User: The target is the MntA family adenylyltransferase antitoxin of a type VII toxin-antitoxin system from Fusobacteriaceae.

Target sequence: MRENSQFISSEQVQDYIEKIIKYFSDKEKIKKIDGVYIFGSISRGELREESDIDIAVIGDFNFSDKLDFICDLENFLEKKVDLIDFNNSNLNFQAEIITNGRLIYCLDIEKNDLLEYKILAKYLVFEEDRKIVLDEIYKRGSVFNEKSGIK

Starting minibinder: MDKVKILIKLLNLVIRFLPRNKKSTKGKIARIRARRALRKLEKGGDNADVDEVEKFFLTDIPEYIEELLQ

In silico complex, binder last:
């Protein structure tokens, strides 16, 4: 039954966020965790009861750790969690999370600010380089077509 | 991805890096330029304003950031 689904209250959303912060701030579990973002519907205030909570985690952890985080958080929140390894995400997705998501926990704010700067600056340069390369390919393709049409 | 959103985020990051009470004249000038650029974009800057801010990050700011990191 989906016709009656409404956004979860801002108070309940804040409770989820506080619990996520509490989970990751436990130094015994998360000394390898540098930062945590929420993104997707929870970050836009559009979380529904059936929605997964989208979380991105910056740190040095393996796949087994990731599964433990998911299991622990789903038990703690009593809600489904979709957890992303930020460092293994592509540049476009990293830029999306930084720009449209919300940083809710970090170990060192100055280090995290520098990381965000480096990623977003790289994203801008990458997009400019892509544009230059595509323009050159189009330009060379036009020359080849003109030459082949002679005979 | 919305380039204006990215540039606004970058400008806010630069403002946080740049010294407020330090002796660095280059840092103070860069911070003033970043604040002016942010104000232009938040007021709905045109394409020329966006290009100018993007050029700022591609040319002027990297040199200063490199100095801070050394």
């Amino acid at each position: 039954m989906r016709e009656n689904s409404q956004f979860i209250s801002s108070e309940q959303v804040q409770d989820y966020i506080e619990k996520i912060i509490k989970y990751f701030s436990d130094k015994e579990k998360i000394k390898k965790i540098d930062g945590v973002y929420i993104f997707g519907s929870i970050s836009r205030g559009e979380l529904r009861e059936e929605s997964d909570i989208d979380i991105a985690v910056i740190g040095d952890f393996n796949f087994s750790d990731k599964l433990d985080f998911i299991c622990d958080l789903e038990n703690f929140l009593e809600k489904k969690v979709d957890l992303i390894d930020f460092n293994n995400s592509n540049l476009n997705f990293q830029a999306e999370i930084i720009t449209n998501g919300r940083l809710i926990y970090c170990l060192d704010i100055e280090k995290n600010d520098l990381l965000e700067y480096k990623i977003l600056a790289k994203y801008l340069v990458f997009e400019e380089d892509r544009k230059i390369v595509l323009d050159e390919i189009y330009k060379r393709g036009s020359v080849f077509n003109e030459k082949s049409g002679i005979k | 991805m919305d380039k204006v959103k990215i540039l606004i985020k970058l400008l806010n990051l630069v403002i946080r890096f740049l010294p407020r009470n330090k002796k660095s004249t280059k840092g103070k000038i860069a911070r003033i330029r970043a604040r002016r650029a942010l104000r232009k974009l938040e007021k709905g800057g045109d394409n020329a304003d966006v290009d100018e801010v993007e050029k700022f990050f591609l040319t002027d700011i990297p040199e200063y950031i490199e100095e801070l990191l050394q």

All structures and outcomes here are computed predictions, with no binding measured.

The first candidate makes the binder mutations K9N and I61V. Lys9 lies against the target's Ile98 and Leu120 and forms a salt bridge with its Glu116, while Ile61 touches its Tyr117. Would this bind better or worse than the start?

Expert: Worse, by prediction, so the start remains the current lead. No reliable pose emerges. Asparagine lacks lysine's reach and charge, which may matter, but either mutation could be responsible.

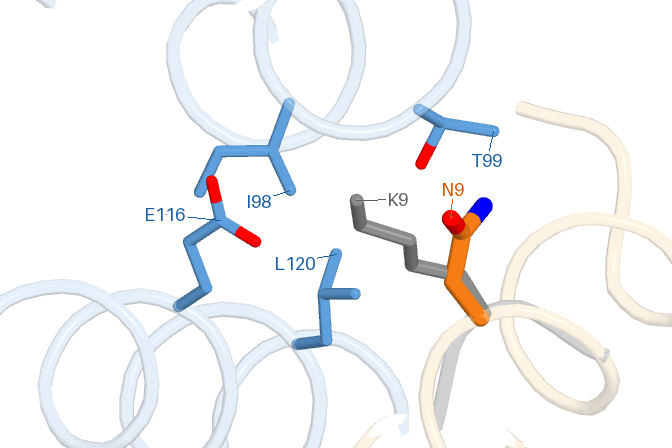
K9N laid onto the earlier pose, with the old side chain gray, the new one orange, and target residues Ile98, Thr99, Glu116 and Leu120 blue. Only one of the repeated predictions is pictured each time, with dashes for its possible hydrogen bonds; the text goes by what most predictions agree on, which may be fewer bonds.

User: Binder Leu10 touches target Tyr117, Leu120 and Leu124, and Leu13 touches Asp113, Glu116 and Tyr117. Binder Ile65 also meets that tyrosine, which Phe57 grazes. Do L10V, L13S, F57I and I65V reduce the hold?

Expert: Yes, the predicted hold is reduced, and the binder's placement becomes uncertain. All four side chains shrink, probably leaving the surface around target Tyr117 poorly covered.

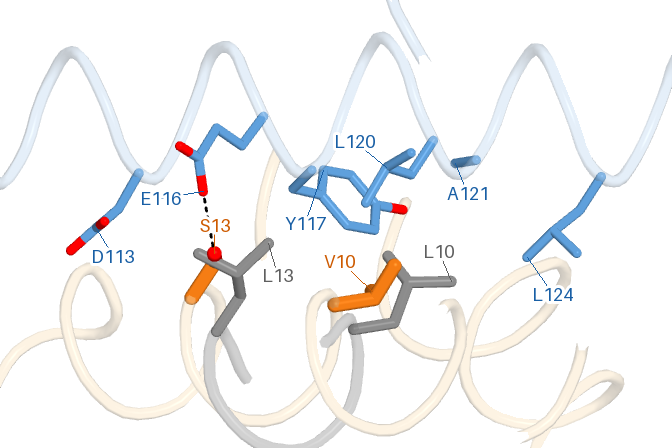
L10V and L13S beside target Asp113, Glu116, Tyr117, Leu120 and Leu124.

User: Do M1Q, K9Q, E54S and P62I make a weaker binder? Met1 rests on target Ala95, Glu96 and Tyr123, Lys9 pairs with target Glu116, Glu54 sits near target Glu128, and Pro62 skims target Tyr117.

Expert: Yes, a far weaker one in the prediction, with no dependable pose. Losing methionine's nonpolar packing and lysine's charge may outweigh any relief of repulsion between the glutamates.

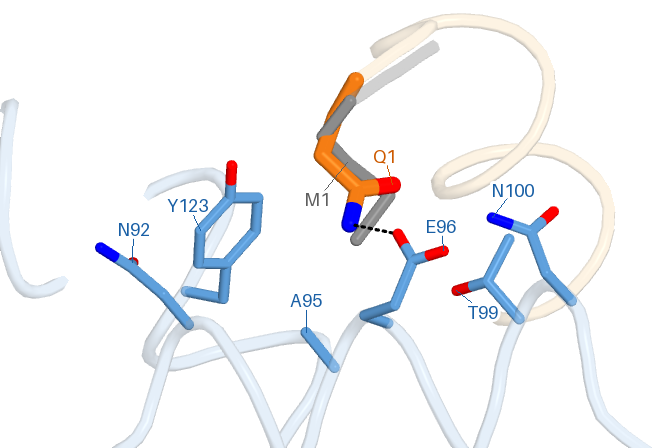
M1Q beside target Ala95, Glu96 and Tyr123.

User: Binder Ile15 has no lasting target contact, and Ile61 touches target Tyr117. Do I15L and I61V weaken the interaction?

Expert: No, the modelled interaction is essentially unaffected, and the current lead stays. Val61 still reaches Tyr117, and binder Arg20 gains contact with target Glu110. Valine seems tolerated, which points to K9N as the first candidate's problem.

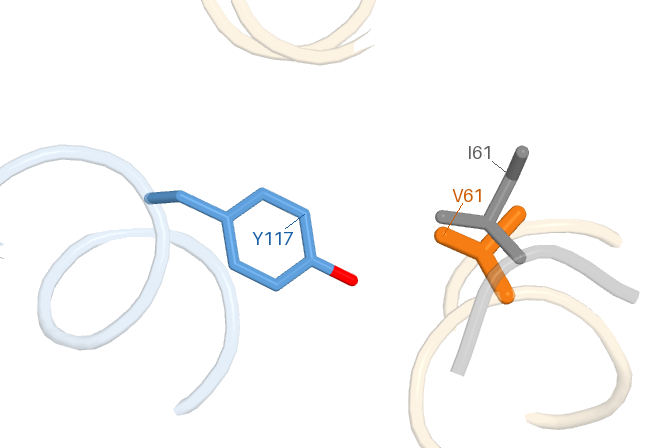
I61V beside target Tyr117.

User: M1F replaces the methionine beside target Tyr123, and F57G removes a ring grazing target Tyr117. Would this bind better or worse?

Expert: It is predicted to bind worse, without a settled pose. Phenylalanine may fit poorly at the binder's tip, or glycine may destabilize its third helix.

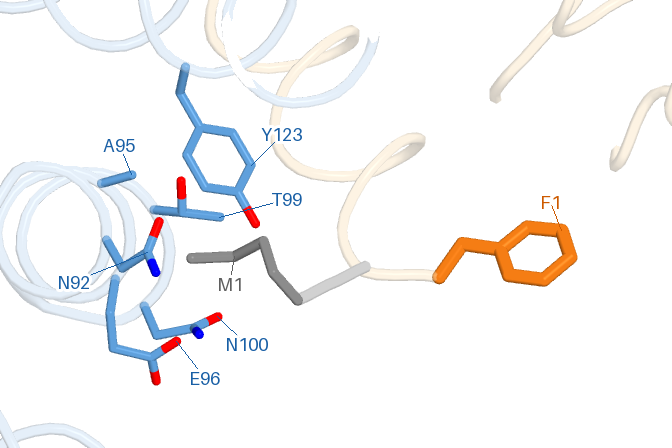
M1F laid onto the earlier pose, beside target Ala95, Glu96 and Tyr123.

User: Binder Lys5 touches target Thr99 and hydrogen-bonds to Asn100, Leu58 meets target Val125, and Leu13 and Ile61 share target Tyr117. Do K5S, L13M, L58I and I61F loosen the hold?

Expert: Yes, the computed hold is greatly reduced, and no trustworthy pose remains. Serine may fall short of Asn100 and phenylalanine may crowd Tyr117, though the effects cannot be separated.

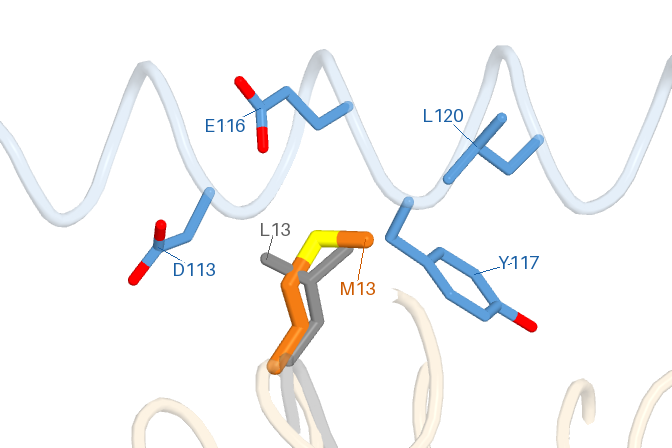
L13M beside target Asp113, Glu116, Tyr117 and Leu120.

User: K5L, K9E, L13Q and E54Q alter residues facing target Asn100, Glu116, Tyr117 and Glu128, respectively. Is this a weaker binder?

Expert: Yes, it is expected to be far weaker, and its placement is unresolved. Glu9 would put a negative charge beside target Glu116, plausibly turning attraction into repulsion, while Gln13 makes a packing position polar.

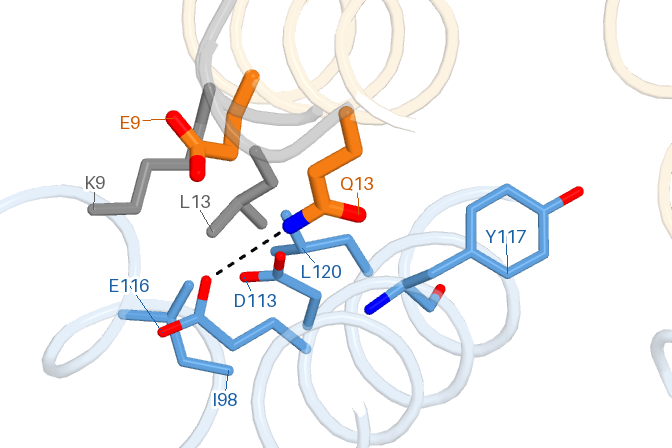
L13Q and K9E beside target Ile98, Asp113, Glu116, Tyr117 and Leu120.

User: Binder Met1 contacts target Ala95, Glu96 and Tyr123, and Ile6 contacts Leu120, Tyr123 and Leu124. Do M1P and I6V weaken the interaction?

Expert: No, the predicted interaction tightens, making this the current lead. Pro1 keeps methionine's partners and adds target Thr99. Val6 meets Thr99, Leu120 and Tyr123, while binder Leu7 takes over Leu124. The compact pair may help the first helix settle against the target.

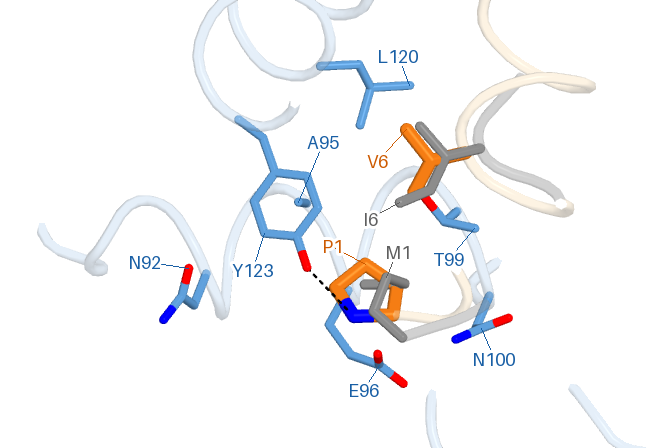
M1P and I6V beside target Ala95, Glu96, Thr99, Leu120 and Tyr123.

User: Binder Leu10 sits among target Tyr117, Leu120 and Leu124, while Glu52 has no regular partner on the target. Would a candidate with L10M and E52A bind better or worse than the current lead?

Expert: Better, by prediction, and both mutations carry forward. Met10 keeps those contacts and adds target Ala121, perhaps because its flexible chain reaches farther. Binder Pro1 gains a backbone hydrogen bond to target Tyr123 and Phe57 settles on Tyr117, although Lys5 eases off Thr99. A contribution from Ala52 remains possible.

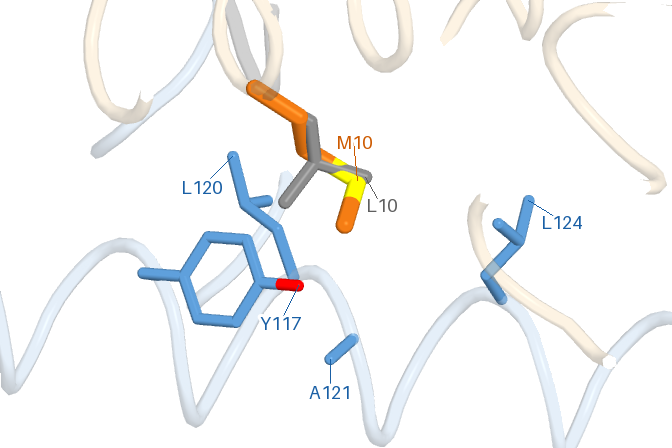
L10M beside target Tyr117, Leu120, Ala121 and Leu124.

User: Binder Pro1 now bonds to target Tyr123, and Lys9 still pairs with target Glu116. Do P1I and K9F reduce the hold?

Expert: Yes, the modelled hold drops sharply. Ile1 loses the hydrogen bond and the contact with target Thr99. Phe9 touches target Ile98, Thr99, Glu116 and Leu120 but cannot form a salt bridge. Nonpolar bulk seems a poor substitute for these polar links.

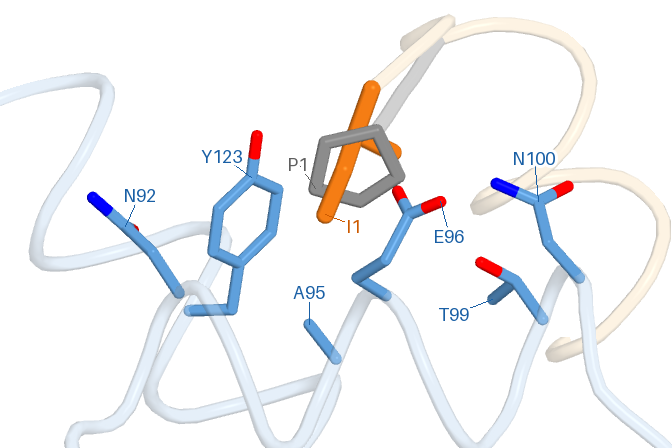
P1I beside target Ala95, Glu96, Thr99 and Tyr123.

User: Binder Phe17 covers target Asp113, Leu114 and Tyr117, and Leu58 covers Leu124, Val125 and Glu128. Do F17H and L58V make a weaker binder?

Expert: Yes, weaker in the prediction. His17 touches target Glu110 and hydrogen-bonds to Asp113 but leaves Leu114 and Tyr117, while Val58 loses Glu128. The new bond apparently does not repay the lost packing.

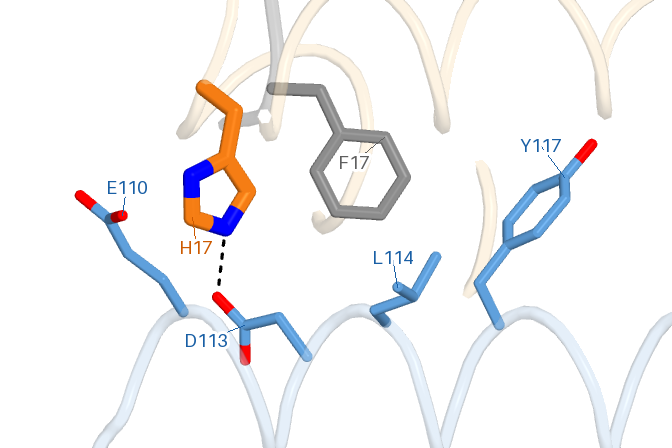
F17H beside target Glu110, Asp113, Leu114 and Tyr117.

User: Do P1K and L58F weaken the interaction? They replace the proline beside target Tyr123 and the leucine beside target Leu124, Val125 and Glu128.

Expert: Yes, the computed interaction weakens greatly. Lys1 finds no stable contact, whereas Phe58 keeps Leu124 and Val125. Binder Lys3 and Leu69 pick up target Leu124 and Lys118, respectively. Vacating the proline's site is the likelier cause, though it is not isolated.

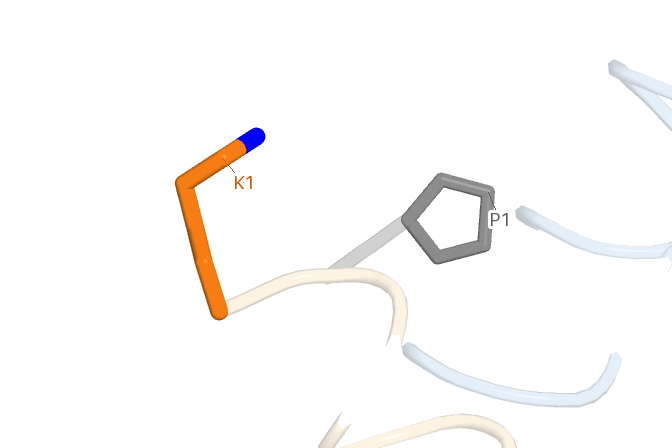
P1K with the old binder laid onto the new pose and no target residue close enough to draw.

User: Binder Met10 nestles among target Tyr117, Leu120, Ala121 and Leu124, and Leu69 touches target Leu114. Would M10W with L69R bind better or worse?

Expert: Far worse, according to the prediction, with no credible pose. Tryptophan may be too large for methionine's space, and arginine brings charge to a nonpolar contact.

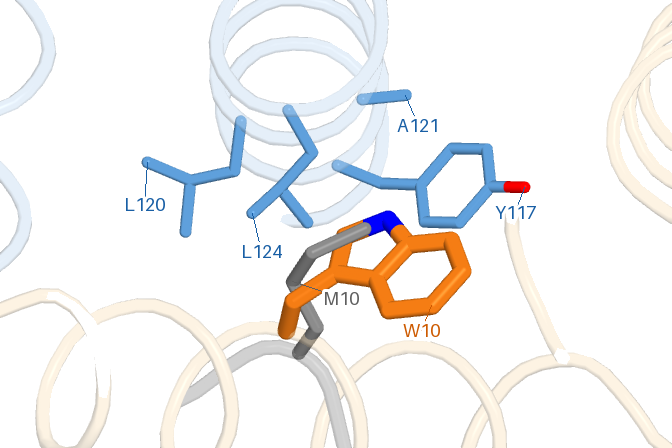
M10W beside target Tyr117, Leu120, Ala121 and Leu124.

User: Lys40, in the binder's second helix, has no persistent target contact, while Phe57 leans on target Tyr117. Do K40R and F57L reduce the hold?

Expert: No, the predicted hold becomes firmer, and this becomes the current lead. Leu57 touches Tyr117 and adds a backbone hydrogen bond to it, while Arg40 stays unengaged. Binder Lys3 replaces Leu7 on target Leu124, Leu58 trades target Glu128 for Ala121, and Ile65 gains target Leu114. The smaller leucine may seat the third helix better.

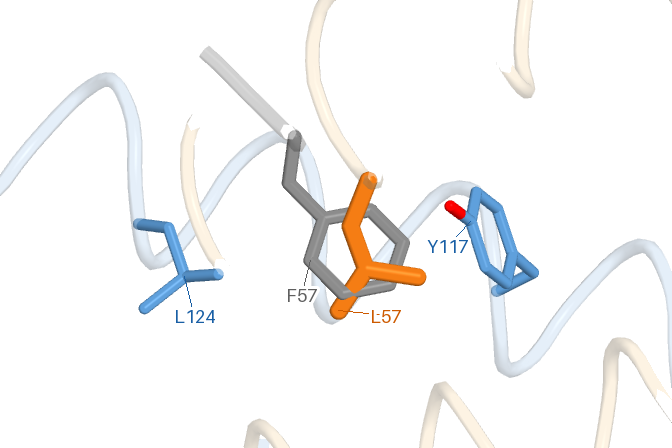
F57L beside target Tyr117 and Leu124.

User: Do R16Q, E54D, L57E and L58Y make a weaker binder? Arg16 forms a salt bridge with target Asp113, Glu54 neighbors target Glu128, Leu57 holds target Tyr117, and Leu58 covers target Ala121, Leu124 and Val125.

Expert: Yes, a much weaker one is predicted, and the pose shifts. Gln16, Asp54 and Glu57 lack stable contacts, and binder Phe17 leaves Tyr117. Tyr58 makes a backbone hydrogen bond to Tyr117, while binder Pro62 reaches that tyrosine and Lys5 reaches target Thr99. These gains probably cannot replace the salt bridge and leucine packing.

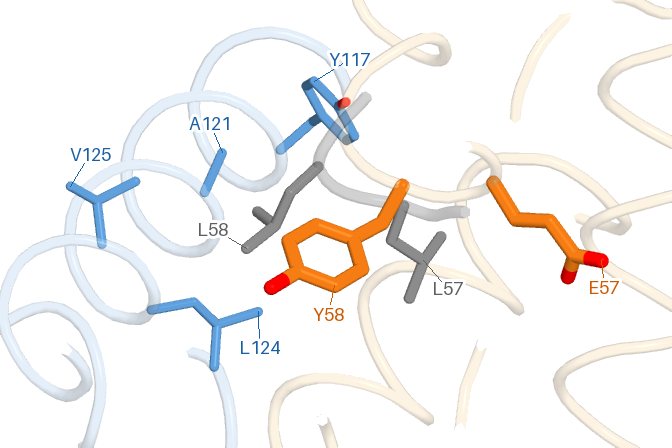
L58Y and L57E beside target Tyr117, Ala121, Leu124 and Val125.

User: Binder Thr25 has no consistent target contact, and Glu54 lies near the like-charged target Glu128. Do T25K and E54K weaken the interaction?

Expert: No, the modelled interaction is about the same, so neither is kept. Lys54 forms a salt bridge with Glu128, Lys25 stays unengaged, and binder Lys3 loses target Leu124. Competition from water may leave this charge pair worth little.

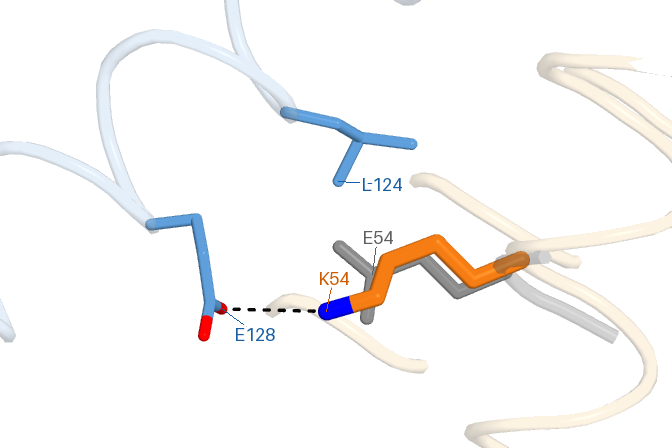
E54K beside target Leu124 and Glu128.

User: Binder Lys5 only brushes target Thr99 and Asn100, while Leu57 bonds to target Tyr117. Would K5E with L57F bind better or worse?

Expert: Worse, by prediction. Glu5 merely grazes Thr99, and Phe57 touches Tyr117 without the hydrogen bond. Among other rearrangements, binder Ile61 leaves Tyr117 and Leu58 slips from target Ala121 back to Glu128. This supports leucine at 57, though Glu5 may share the blame.

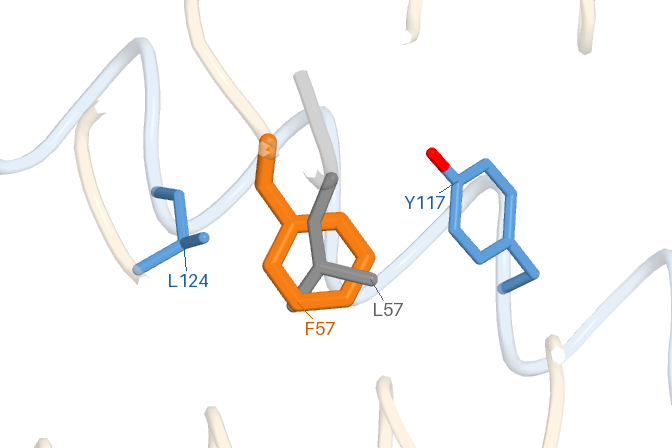
L57F beside target Tyr117 and Leu124.

User: Binder Val14, Phe17 and Ile65 all touch target Tyr117. The latter two also meet target Leu114, which Leu69 grazes, and Phe17 reaches target Asp113. Do V14T, F17L, I65L and L69F reduce the hold?

Expert: No, the computed hold grows firmer, giving a new current lead. Phe69 covers target Glu110 and Leu114, Leu17 keeps Asp113 and Leu114, and Leu65 keeps Tyr117, which Thr14 only skims. An aromatic ring may fit better at 69 than at 17, but the gain belongs to the set.

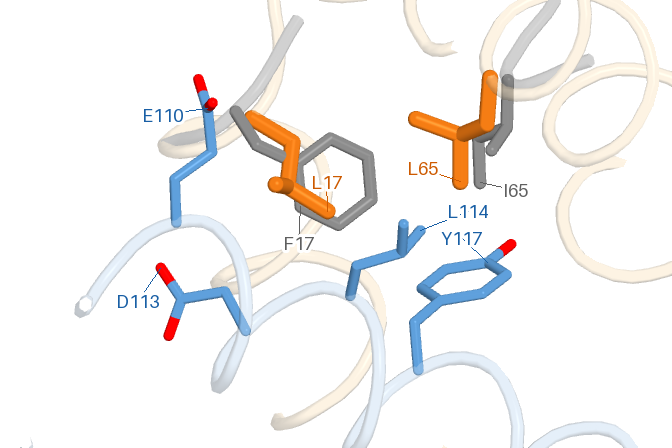
F17L and I65L beside target Glu110, Asp113, Leu114 and Tyr117.

User: Neither Lys28 in the binder's second helix nor Gly45 in a loop steadily contacts the target. Do K28R and G45D make a weaker binder?

Expert: Not weaker, just equivalent in the prediction, so the current lead stands. Neither new residue engages the target, which probably explains the indifference.

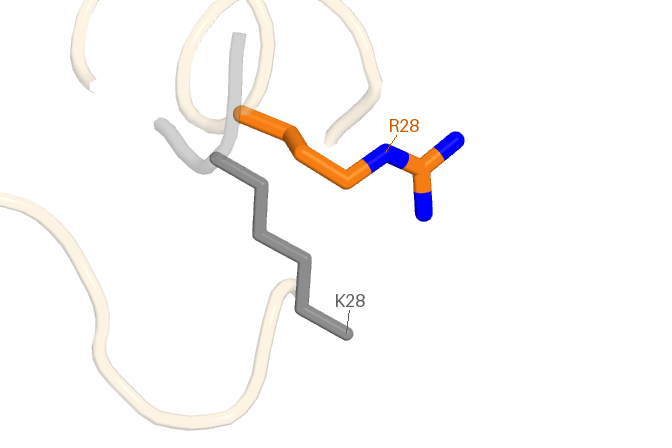
K28R, with no target residue close enough to draw.

User: Which design is best overall?

Expert: The one combining M1P, I6V, L10M, V14T, F17L, K40R, E52A, F57L, I65L and L69F. It is predicted to bind far better than the start, with a confidently modelled interface.

Its sequence: PDKVKVLIKMLNLTIRLLPRNKKSTKGKIARIRARRALRRLEKGGDNADVDAVEKFLLTDIPEYLEELFQ

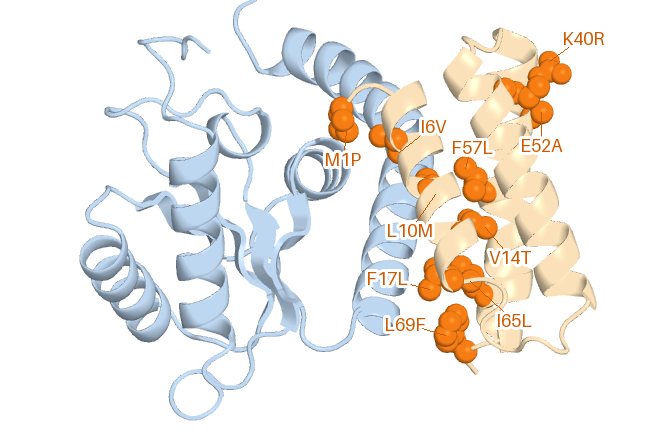
The final complex, with the target pale blue, the binder pale orange and side chains that differ from the start as orange spheres.

User: What does this target want from a binder?

Expert: The predictions favor moderately sized nonpolar side chains along target Tyr117, Leu120, Ala121, Leu124 and Val125. The binder's first helix supplies Val6, Met10 and Leu13, and its third supplies Leu57, Leu58, Ile61 and Leu65. At one end, compact Pro1 fits against target Tyr123. At the other, Leu17 and aromatic Phe69 cover target Leu114.

Around that core, they favor positive charges facing acids: binder Lys9, Arg16 and Arg20 pair with target Glu116, Asp113 and Glu110, respectively. Binder Lys5 adds a hydrogen bond to target Asn100, whereas a bridge to target Glu128 brings no evident gain.

Because the mutations come in groups, individual warnings are inferences. Still, the predictions disfavor replacing binder Lys9 or Pro1, putting large rings at 10 or 58, and placing polar side chains at 13, 17 or 57.